Residue replacements in a minibinder against a crossover junction endodeoxyribonuclease

The starting design is a 67-residue minibinder that places an N-terminal loop and two helices against a crossover junction endodeoxyribonuclease from unclassified Caudoviricetes. All structures and outcomes here are computed predictions, with no laboratory measurement behind them.

Target sequence: MTIEFTVPYPVRKSAWTKRYGFNAYWAGKKPCVRAADARDLEALVRLCLRQQGIPVRLFEKPVTISFWHNTRMDIDNHAAIEKMTVDAIKGWLLRNDDRRHYREKHSFFHDENYMRVVISDEA

Starting design: NENRFENSSIEELRRTIRAAQRLIEELKERIKKVGGDKKERRKLVRYLRRVIKDLKILIAVYRRKIQ

Predicted starting complex, target first:
Amino acid sequence: MTIEFTVPYPVRKSAWTKRYGFNAYWAGKKPCVRAADARDLEALVRLCLRQQGIPVRLFEKPVTISFWHNTRMDIDNHAAIEKMTVDAIKGWLLRNDDRRHYREKHSFFHDENYMRVVISDEA
Amino acid sequence: NENRFENSSIEELRRTIRAAQRLIEELKERIKKVGGDKKERRKLVRYLRRVIKDLKILIAVYRRKIQ
């Protein structure tokens, strides 16, 4: 089974990277601000799942999750965005994010004006 | 329809309303910038309408829960 959804960037992509980028996540944000930003991104992801008609359906086999980004950040600086996205799909597409359920993560660049997320249990 | 949001907590509803409002403003901005590409504009307008529909439902559910 393979599920795909997208999350649109704001018109000003700097808002995305300033709020959710790895350096912003670790760069001395107060814990309450960091938690609020995480919940805001999670709410956007779940709204996108609804808008795109993604049914609640938990994968039974271990998954690979692949992400496509179009920001100016180095690829490894998307780790916080990816973590928050996975947190948002727990209980919707993913039973849990431990190594028994979530085996692989891949990160790519693309040129589209959104983040693409693909979840698959196909080798 | 509206049942998709009825089980959400008040706090989750508030966050989802905020996310929908932000997305609406971003879509309006994109529509302004699309220029003469009628096909892309129509696609964006359809998306905007879907998000507005969900925002109205979210607000109705939220108002019921806080009263």
């Amino acid at each position: 089974m393979t599920i795909e959804f997208t999350v649109p960037y704001p018109v000003r992509k700097s808002a995305w990277t300033k709020r959710y980028g790895f350096n912003a996540y670790w760069a001395g944000k107060k814990p309450c601000v960091r938690a609020a930003d995480a919940r805001d991104l999670e709410a956007l992801v779940r709204l996108c799942l609804r808008q795109q008609g993604i049914p609640v359906r938990l994968f039974e086999k271990p998954v690979t999750i692949s992400f496509w980004h179009n920001t100016r950040m180095d690829i490894d600086n998307h780790a916080a965005i990816e973590k928050m996205t996975v947190d948002a799909i727990k209980g919707w597409l993913l039973r849990n994010d431990d190594r028994r359920h979530y085996r692989e993560k891949h990160s790519f660049f693309h040129d589209e004006n959104y983040m693409r997320v693909v979840i698959s249990d196909e080798a | 329809n509206e049942n998709r949001f009825e089980n959400s907590s008040i706090e989750e509803l508030r966050r989802t309303i905020r996310a929908a409002q932000r997305l609406i403003e971003e879509l309006k901005e994109r529509i302004k910038k699309v220029g003469g590409d009628k096909k892309e504009r129509r696609k964006l307008v359809r998306y905007l309408r879907r998000v507005i529909k969900d925002l109205k439902i979210l607000i109705a559910v939220y108002r019921r829960k806080i009263q």

In the binder's loop, R4 and F5 rest on target R50. Along helix 1, E12 pairs with target R46, A19 lies against target A43 and R22 pairs with target D40, while E26, E29 and R30 meet the target loop from Y9 to V11. From helix 2, binder R50 and D54 hydrogen-bond to target Q51. Each step makes replacements in the best binder so far, called the parent sequence.

Step 1 changes R to K at position 18 and V to T at position 51, where the old residues only graze target D40 and Q51, respectively. For this variant, predicted affinity improves greatly, and both replacements are carried forward. K18 forms a salt bridge with target D40, and the T51 hydroxyl allows a hydrogen bond to target Q51. Either new polar contact could account for the gain.

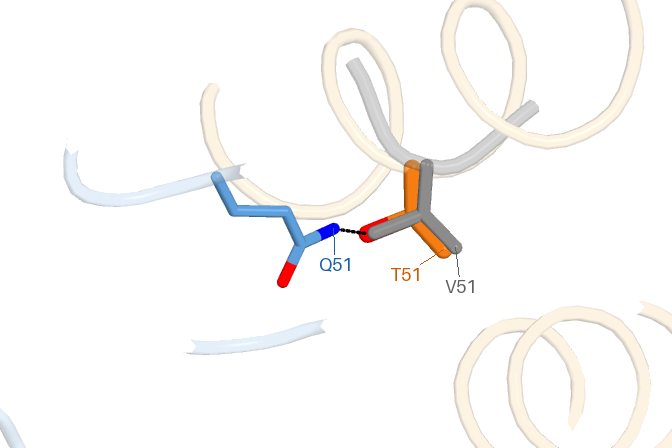
V to T at position 51 beside target Q51, with the old side chain gray, the new one orange and the target blue. Only one of the repeated predictions is pictured each time, with dashes for its possible hydrogen bonds; the text goes by what most predictions agree on, which may be fewer bonds.

Step 2 changes R to S at position 15 and R to F at position 30. R15 lies against the like-charged target R39 and pairs with target D40. R30 hydrogen-bonds to the target backbone at Y9 and P10 and leans on V11. Following these replacements, the complex shows severely impaired predicted binding. The binder cannot be placed reliably, but one plausible cause is that phenylalanine cannot supply arginine's hydrogen bonds.

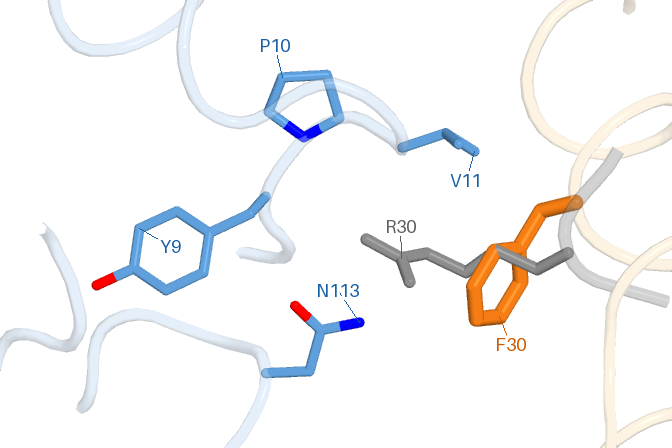
R to F at position 30, overlaid on the parent pose near target Y9, P10 and V11.

Step 3 changes F to Y at position 5 and E to N at position 26. F5 rests on target R50, while E26 contacts target P10 and hydrogen-bonds to the backbone of target V11. Predicted affinity, with the parent sequence as reference, decreases sharply. Y5 keeps its contact and adds a hydrogen bond, whereas N26 bonds to the backbone of target Y9 instead. The shorter side chain at 26 is the likelier cause, though it is not tested alone.

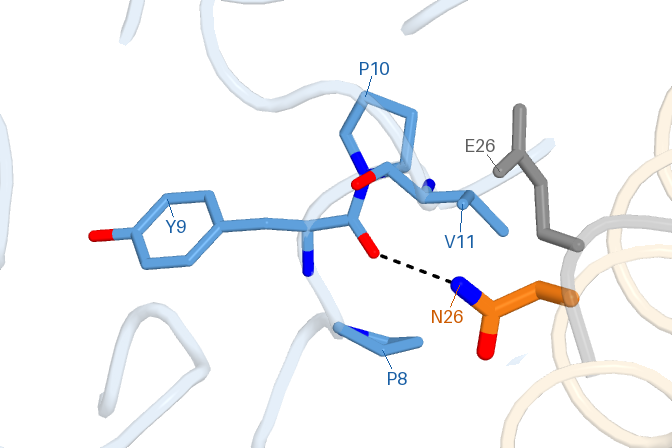
E to N at position 26, with target P8 through V11.

Step 4 changes L to M at position 23 and R to F at position 50. L23 lightly contacts target P8, L47 and Q51, and binder R50 lies along target Q51 and bonds to its backbone. With this variant, binding is expected to fall far below that of the parent sequence. M23 settles against target L47, but F50 hardly reaches target Q51. The lost hydrogen bond or a poorer fit of the flexible methionine may be responsible.

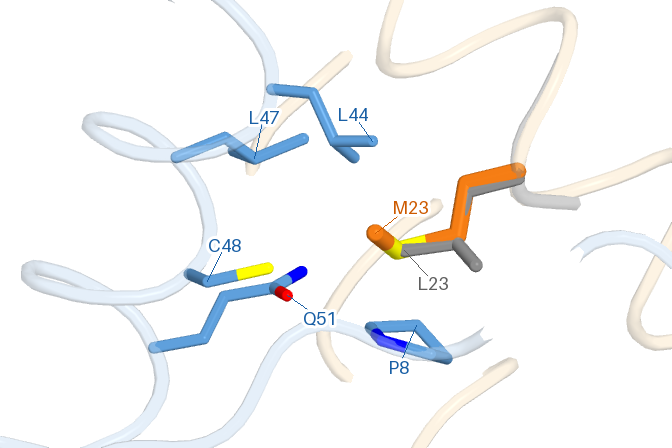
L to M at position 23, among target P8, L44, L47 and Q51.

Step 5 changes F to L at position 5, which rests on target R50, and E to F at position 26, which holds target P10 and V11. In this mutant, modelled binding is greatly diminished. No dependable pose emerges. A phenylalanine side chain cannot hydrogen-bond to the target backbone as E26 does, although losing the ring at position 5 may also matter.

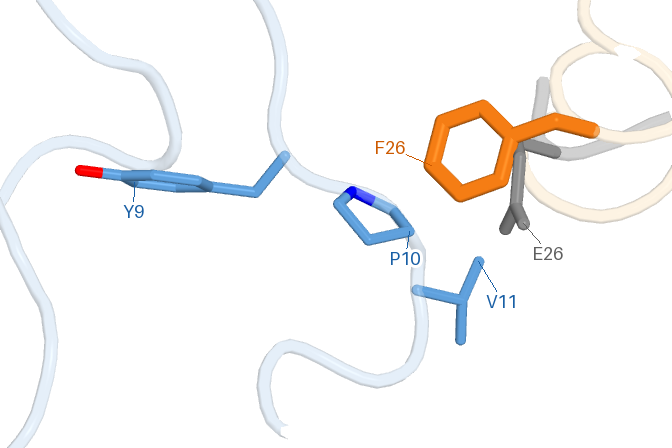
E to F at position 26, overlaid on the parent pose near target Y9, P10 and V11.

Step 6 changes E to Q at position 12 and E to I at position 26. E12 forms a salt bridge with target R46, and E26 bonds to target V11. The modelled interface is likely far worse than that of the parent sequence. The binder's placement is uncertain. Removing two acidic groups, each with a polar partner, plausibly loosens helix 1 at both ends.

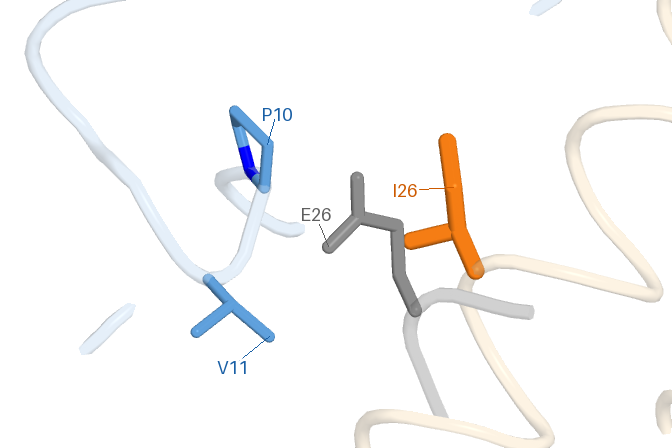
E to I at position 26, overlaid on the parent pose beside target P10 and V11.

Step 7 changes E to N at position 26, next to target P10 and V11, and Y to K at position 47, where the ring lies on target P8. For this variant, computed affinity declines steeply. N26 again bonds to target Y9, and K47 finds no lasting partner. Binder R30 loses its bond to target P10, and both it and binder K33 leave target V11, suggesting a wider loss of grip on this loop.

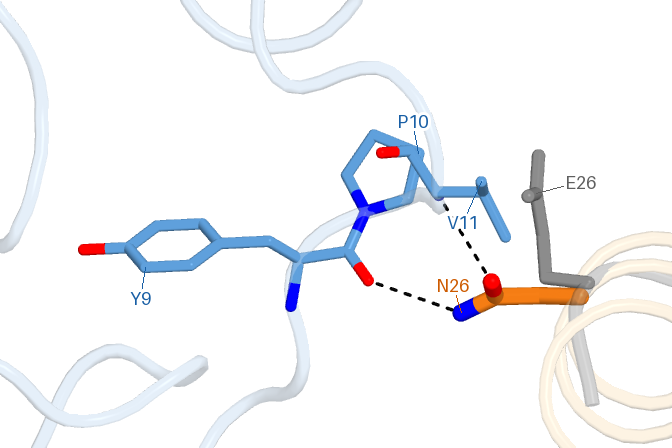
E to N at position 26, with target Y9, P10 and V11.

Step 8 changes F to D at position 5 and R to Y at position 50, whose old side chains lie against target R50 and Q51, respectively. Following these replacements, predicted binding is badly impaired. There is no trustworthy pose to inspect. Aspartate offers little of phenylalanine's flat packing surface, and tyrosine may be unable to reproduce arginine's bond to the target backbone.

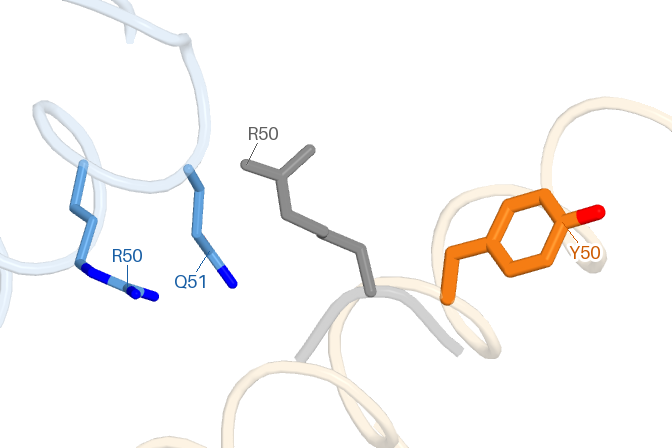
R to Y at binder position 50, overlaid on the parent pose near target R50 and Q51.

Step 9 changes A to I at position 20, which skims target L47, and R to M at position 30, which bonds to the target backbone at Y9 and P10. Relative to the parent sequence, predicted affinity decreases greatly. The arrangement of the complex is unresolved. Methionine keeps much of arginine's length but lacks its hydrogen-bond donors, and isoleucine might crowd the interface.

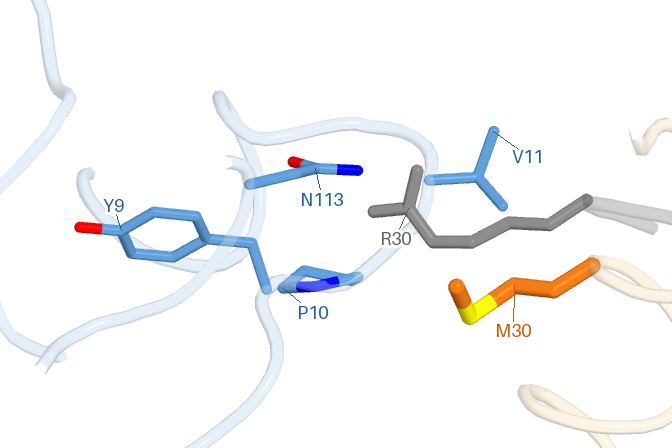
R to M at position 30, overlaid on the parent pose near target Y9, P10 and V11.

Step 10 changes E to D at position 2 and R to H at position 4. In the parent sequence, E2 brushes target R50 and R4 rests on target V56 and W92. Once these replacements are made, binding is expected to decrease. Neither new residue keeps a steady contact, and the binder shifts. A20 and L23 gain packing around target L47, but E12 loses target R46 and R15 leaves target R39. The binder's loop may therefore help to position helix 1.

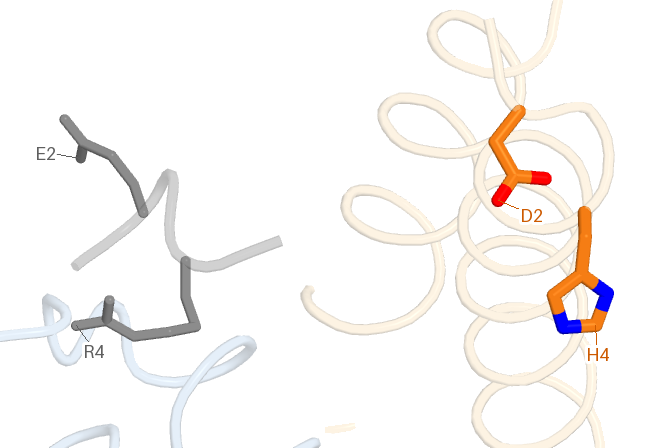
R to H at position 4 and E to D at position 2, with the parent binder overlaid on the new pose.

Step 11 changes E to Y at position 2, at the edge of target R50, and E to P at position 26, against target P10 and V11. The mutant's predicted binding is strongly diminished. No reliable pose is found. Proline removes the glutamate's hydrogen bond and tends to disrupt helices, and either effect could contribute.

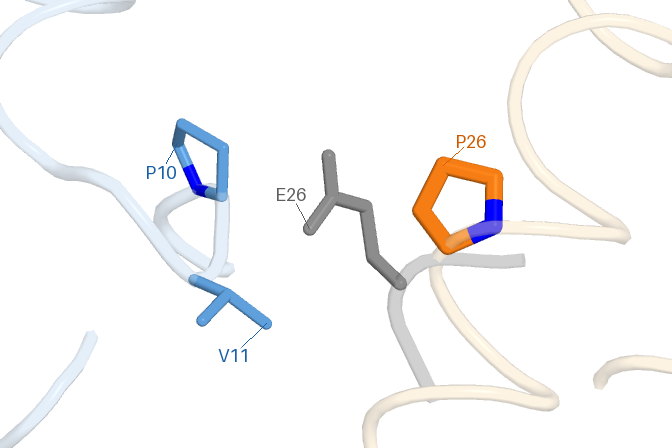
E to P at position 26, overlaid on the parent pose beside target P10 and V11.

Step 12 changes R to G at position 30 and D to Y at position 54. R30 holds the target loop from Y9 to V11, while D54 pairs with target R50 and hydrogen-bonds to target Q51. The computed interface is likely much poorer than that of the parent sequence. Its geometry is uncertain, but the replacements probably remove a polar anchor from each helix, and glycine may also destabilize helix 1.

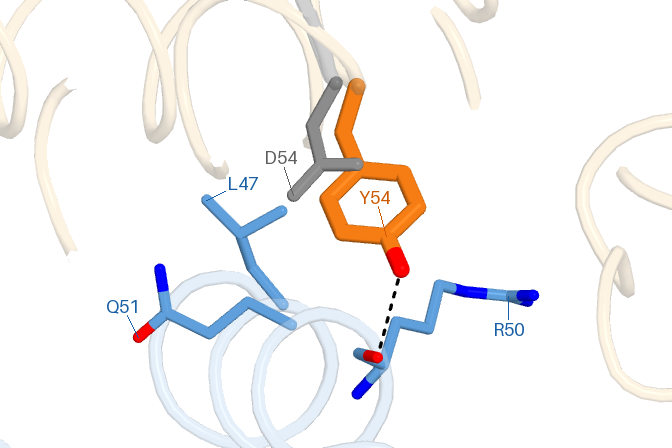
D to Y at position 54, with target L47, R50 and Q51.

Step 13 changes R to K at position 4 and R to D at position 15. R4 lies on target V56 and W92, and R15 pairs with target D40 while pressing close to target R39. For this variant, predicted affinity improves, and it becomes the parent sequence. K4 lies against target R50 and bonds to it through the binder backbone, while D15 only grazes target R39 and A43. Relief of repulsion from target R39 may outweigh the lost salt bridge, though the loop contact could also explain the gain.

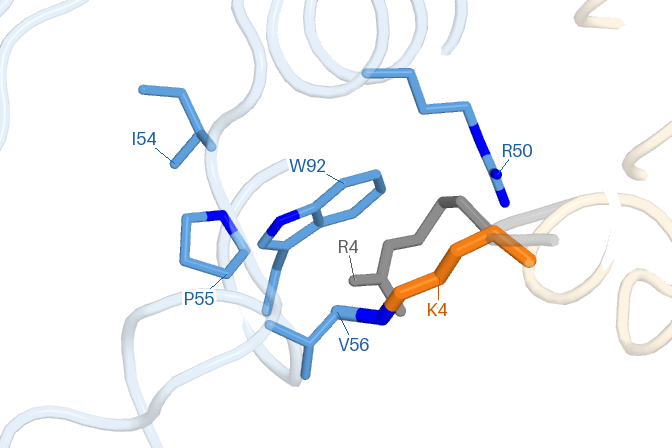
R to K at position 4, near target R50, V56 and W92.

Step 14 changes N to D at position 7, which has no stable partner, and S to F at position 8, which just reaches target R50. Following these loop replacements, the complex shows improved predicted binding, and both are kept. D7 forms a salt bridge with target R50, F8 packs against target W92, and binder F5 gains contact with target L47. Charge pairing and aromatic packing may both help to secure the loop.

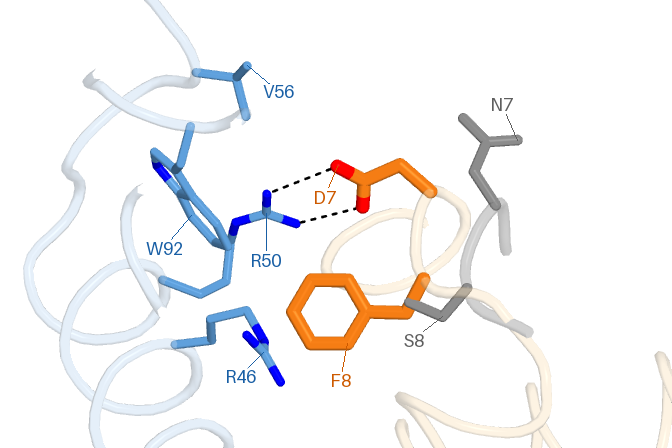
S to F at position 8 and N to D at position 7, with target R46, R50, V56 and W92.

Step 15 changes D to S at position 15 and A to T at position 20. D15 makes marginal contact with target R39 and A43, as A20 does with target L47. Predicted affinity is roughly maintained, and the parent sequence stays. S15 skims target A43, and T20 packs against target L47 with no evident net benefit. Unless the two effects cancel, position 15 does not need a negative charge.

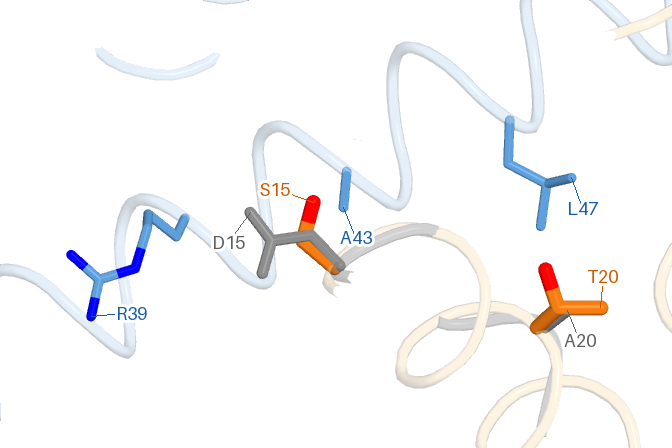
D to S at position 15 and A to T at position 20, with target R39, A43 and L47.

Step 16 changes E to K at position 26, which holds target P10 and V11, and R to F at position 50, which now only brushes target Q51. With this variant, binding is expected to decrease relative to the parent sequence. F50 lies against target Q51, and K26 keeps the contact with target P10 but loses the bond to target V11. Packing alone seems insufficient at position 26, although F50 may share the cost.

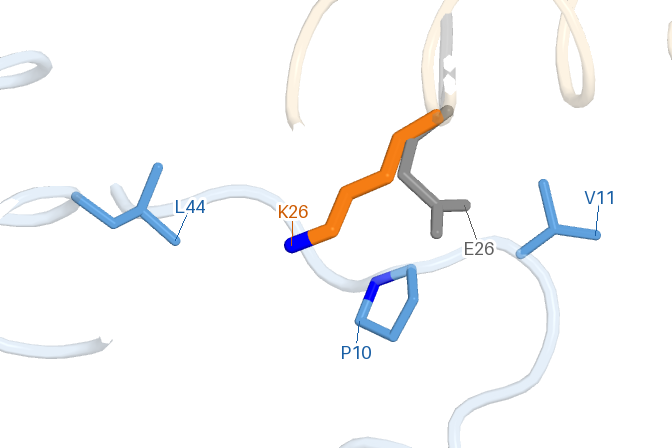
E to K at position 26, with target P10, V11 and L44.

Step 17 changes R to K at both positions 22 and 30. R22 pairs with target D40 near the like-charged target R19, and R30 bonds to the target backbone at Y9 and P10. In this mutant, modelled binding is about preserved, and the parent sequence is retained. K22 loses the salt bridge, while K30 still bonds to target Y9 and rests on target V11. Lysine apparently offers enough reach and hydrogen bonding at position 30.

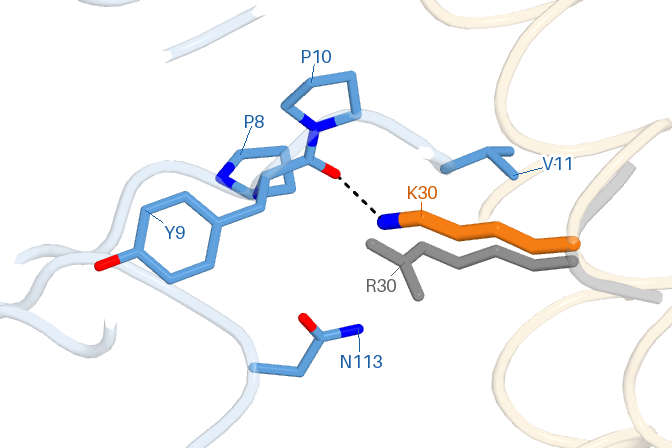
R to K at position 30, with target P8 through V11 and N113.

Step 18 changes A to E at position 19 and Y to K at position 47, where the old residues sit against target A43 and P8, respectively. The predicted interface is likely far worse than that of the parent sequence. The binder has no well-defined placement. Both replacements bring charge to nonpolar contacts, and glutamate may be too large for the space alanine occupies.

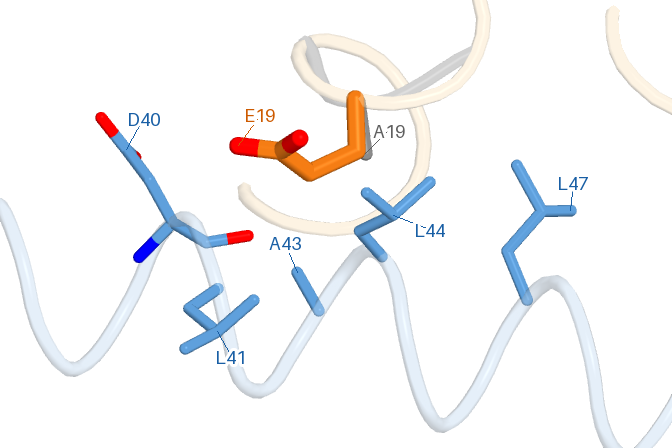
A to E at position 19, overlaid on the parent pose near target D40, A43 and L44.

Step 19 changes D to H at position 15, loosely beside target R39 and A43, and R to S at position 22, which pairs with target D40. For this variant, predicted affinity holds about steady, and neither replacement is kept. H15 rests on target R39, and S22 has no consistent contact. The R22 salt bridge may be worth little because repulsion from target R19 offsets it.

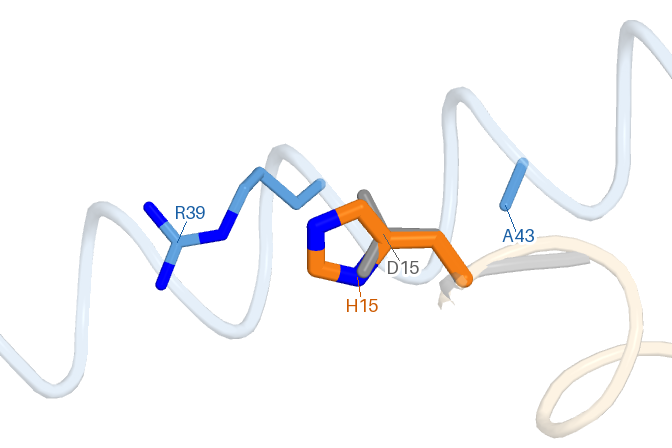
D to H at position 15, with target R39 and A43.

The best design comes from step 14 and is predicted to bind far better than the starting design, with a confidently modelled interface. It carries R to K at positions 4 and 18, N to D at position 7, S to F at position 8, R to D at position 15 and V to T at position 51.

Final design: NENKFEDFSIEELRDTIKAAQRLIEELKERIKKVGGDKKERRKLVRYLRRTIKDLKILIAVYRRKIQ

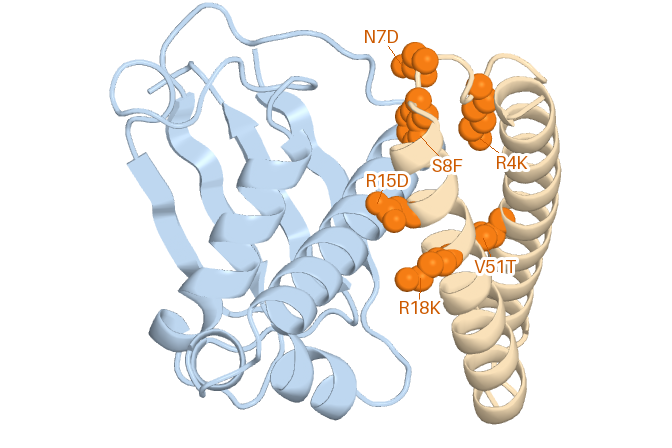
The final complex, with the target pale blue, the binder pale orange and side chains that differ from the start as orange spheres.

Because replacements come in pairs, preferences at single positions remain inferences. Against the target loop from P8 to V11, the predictions favor binder E26 and a long hydrogen-bond donor, R or K, at position 30 to engage the backbone, with Y47 covering target P8. Around target R50 and W92, they favor a binder loop with K4, acidic D7 and aromatic F5 and F8. Along the target helix, they favor acidic E12 facing target R46, small A19 facing target A43, and polar T51 and D54 facing target Q51.

Binder position 15 accepts D, S or H, and position 22 accepts R, K or S. The predictions argue against replacing E26, removing the donors at position 30, placing charge at positions 19 and 47, or putting an aromatic ring at binder position 50, and more tentatively against an arginine beside target R39.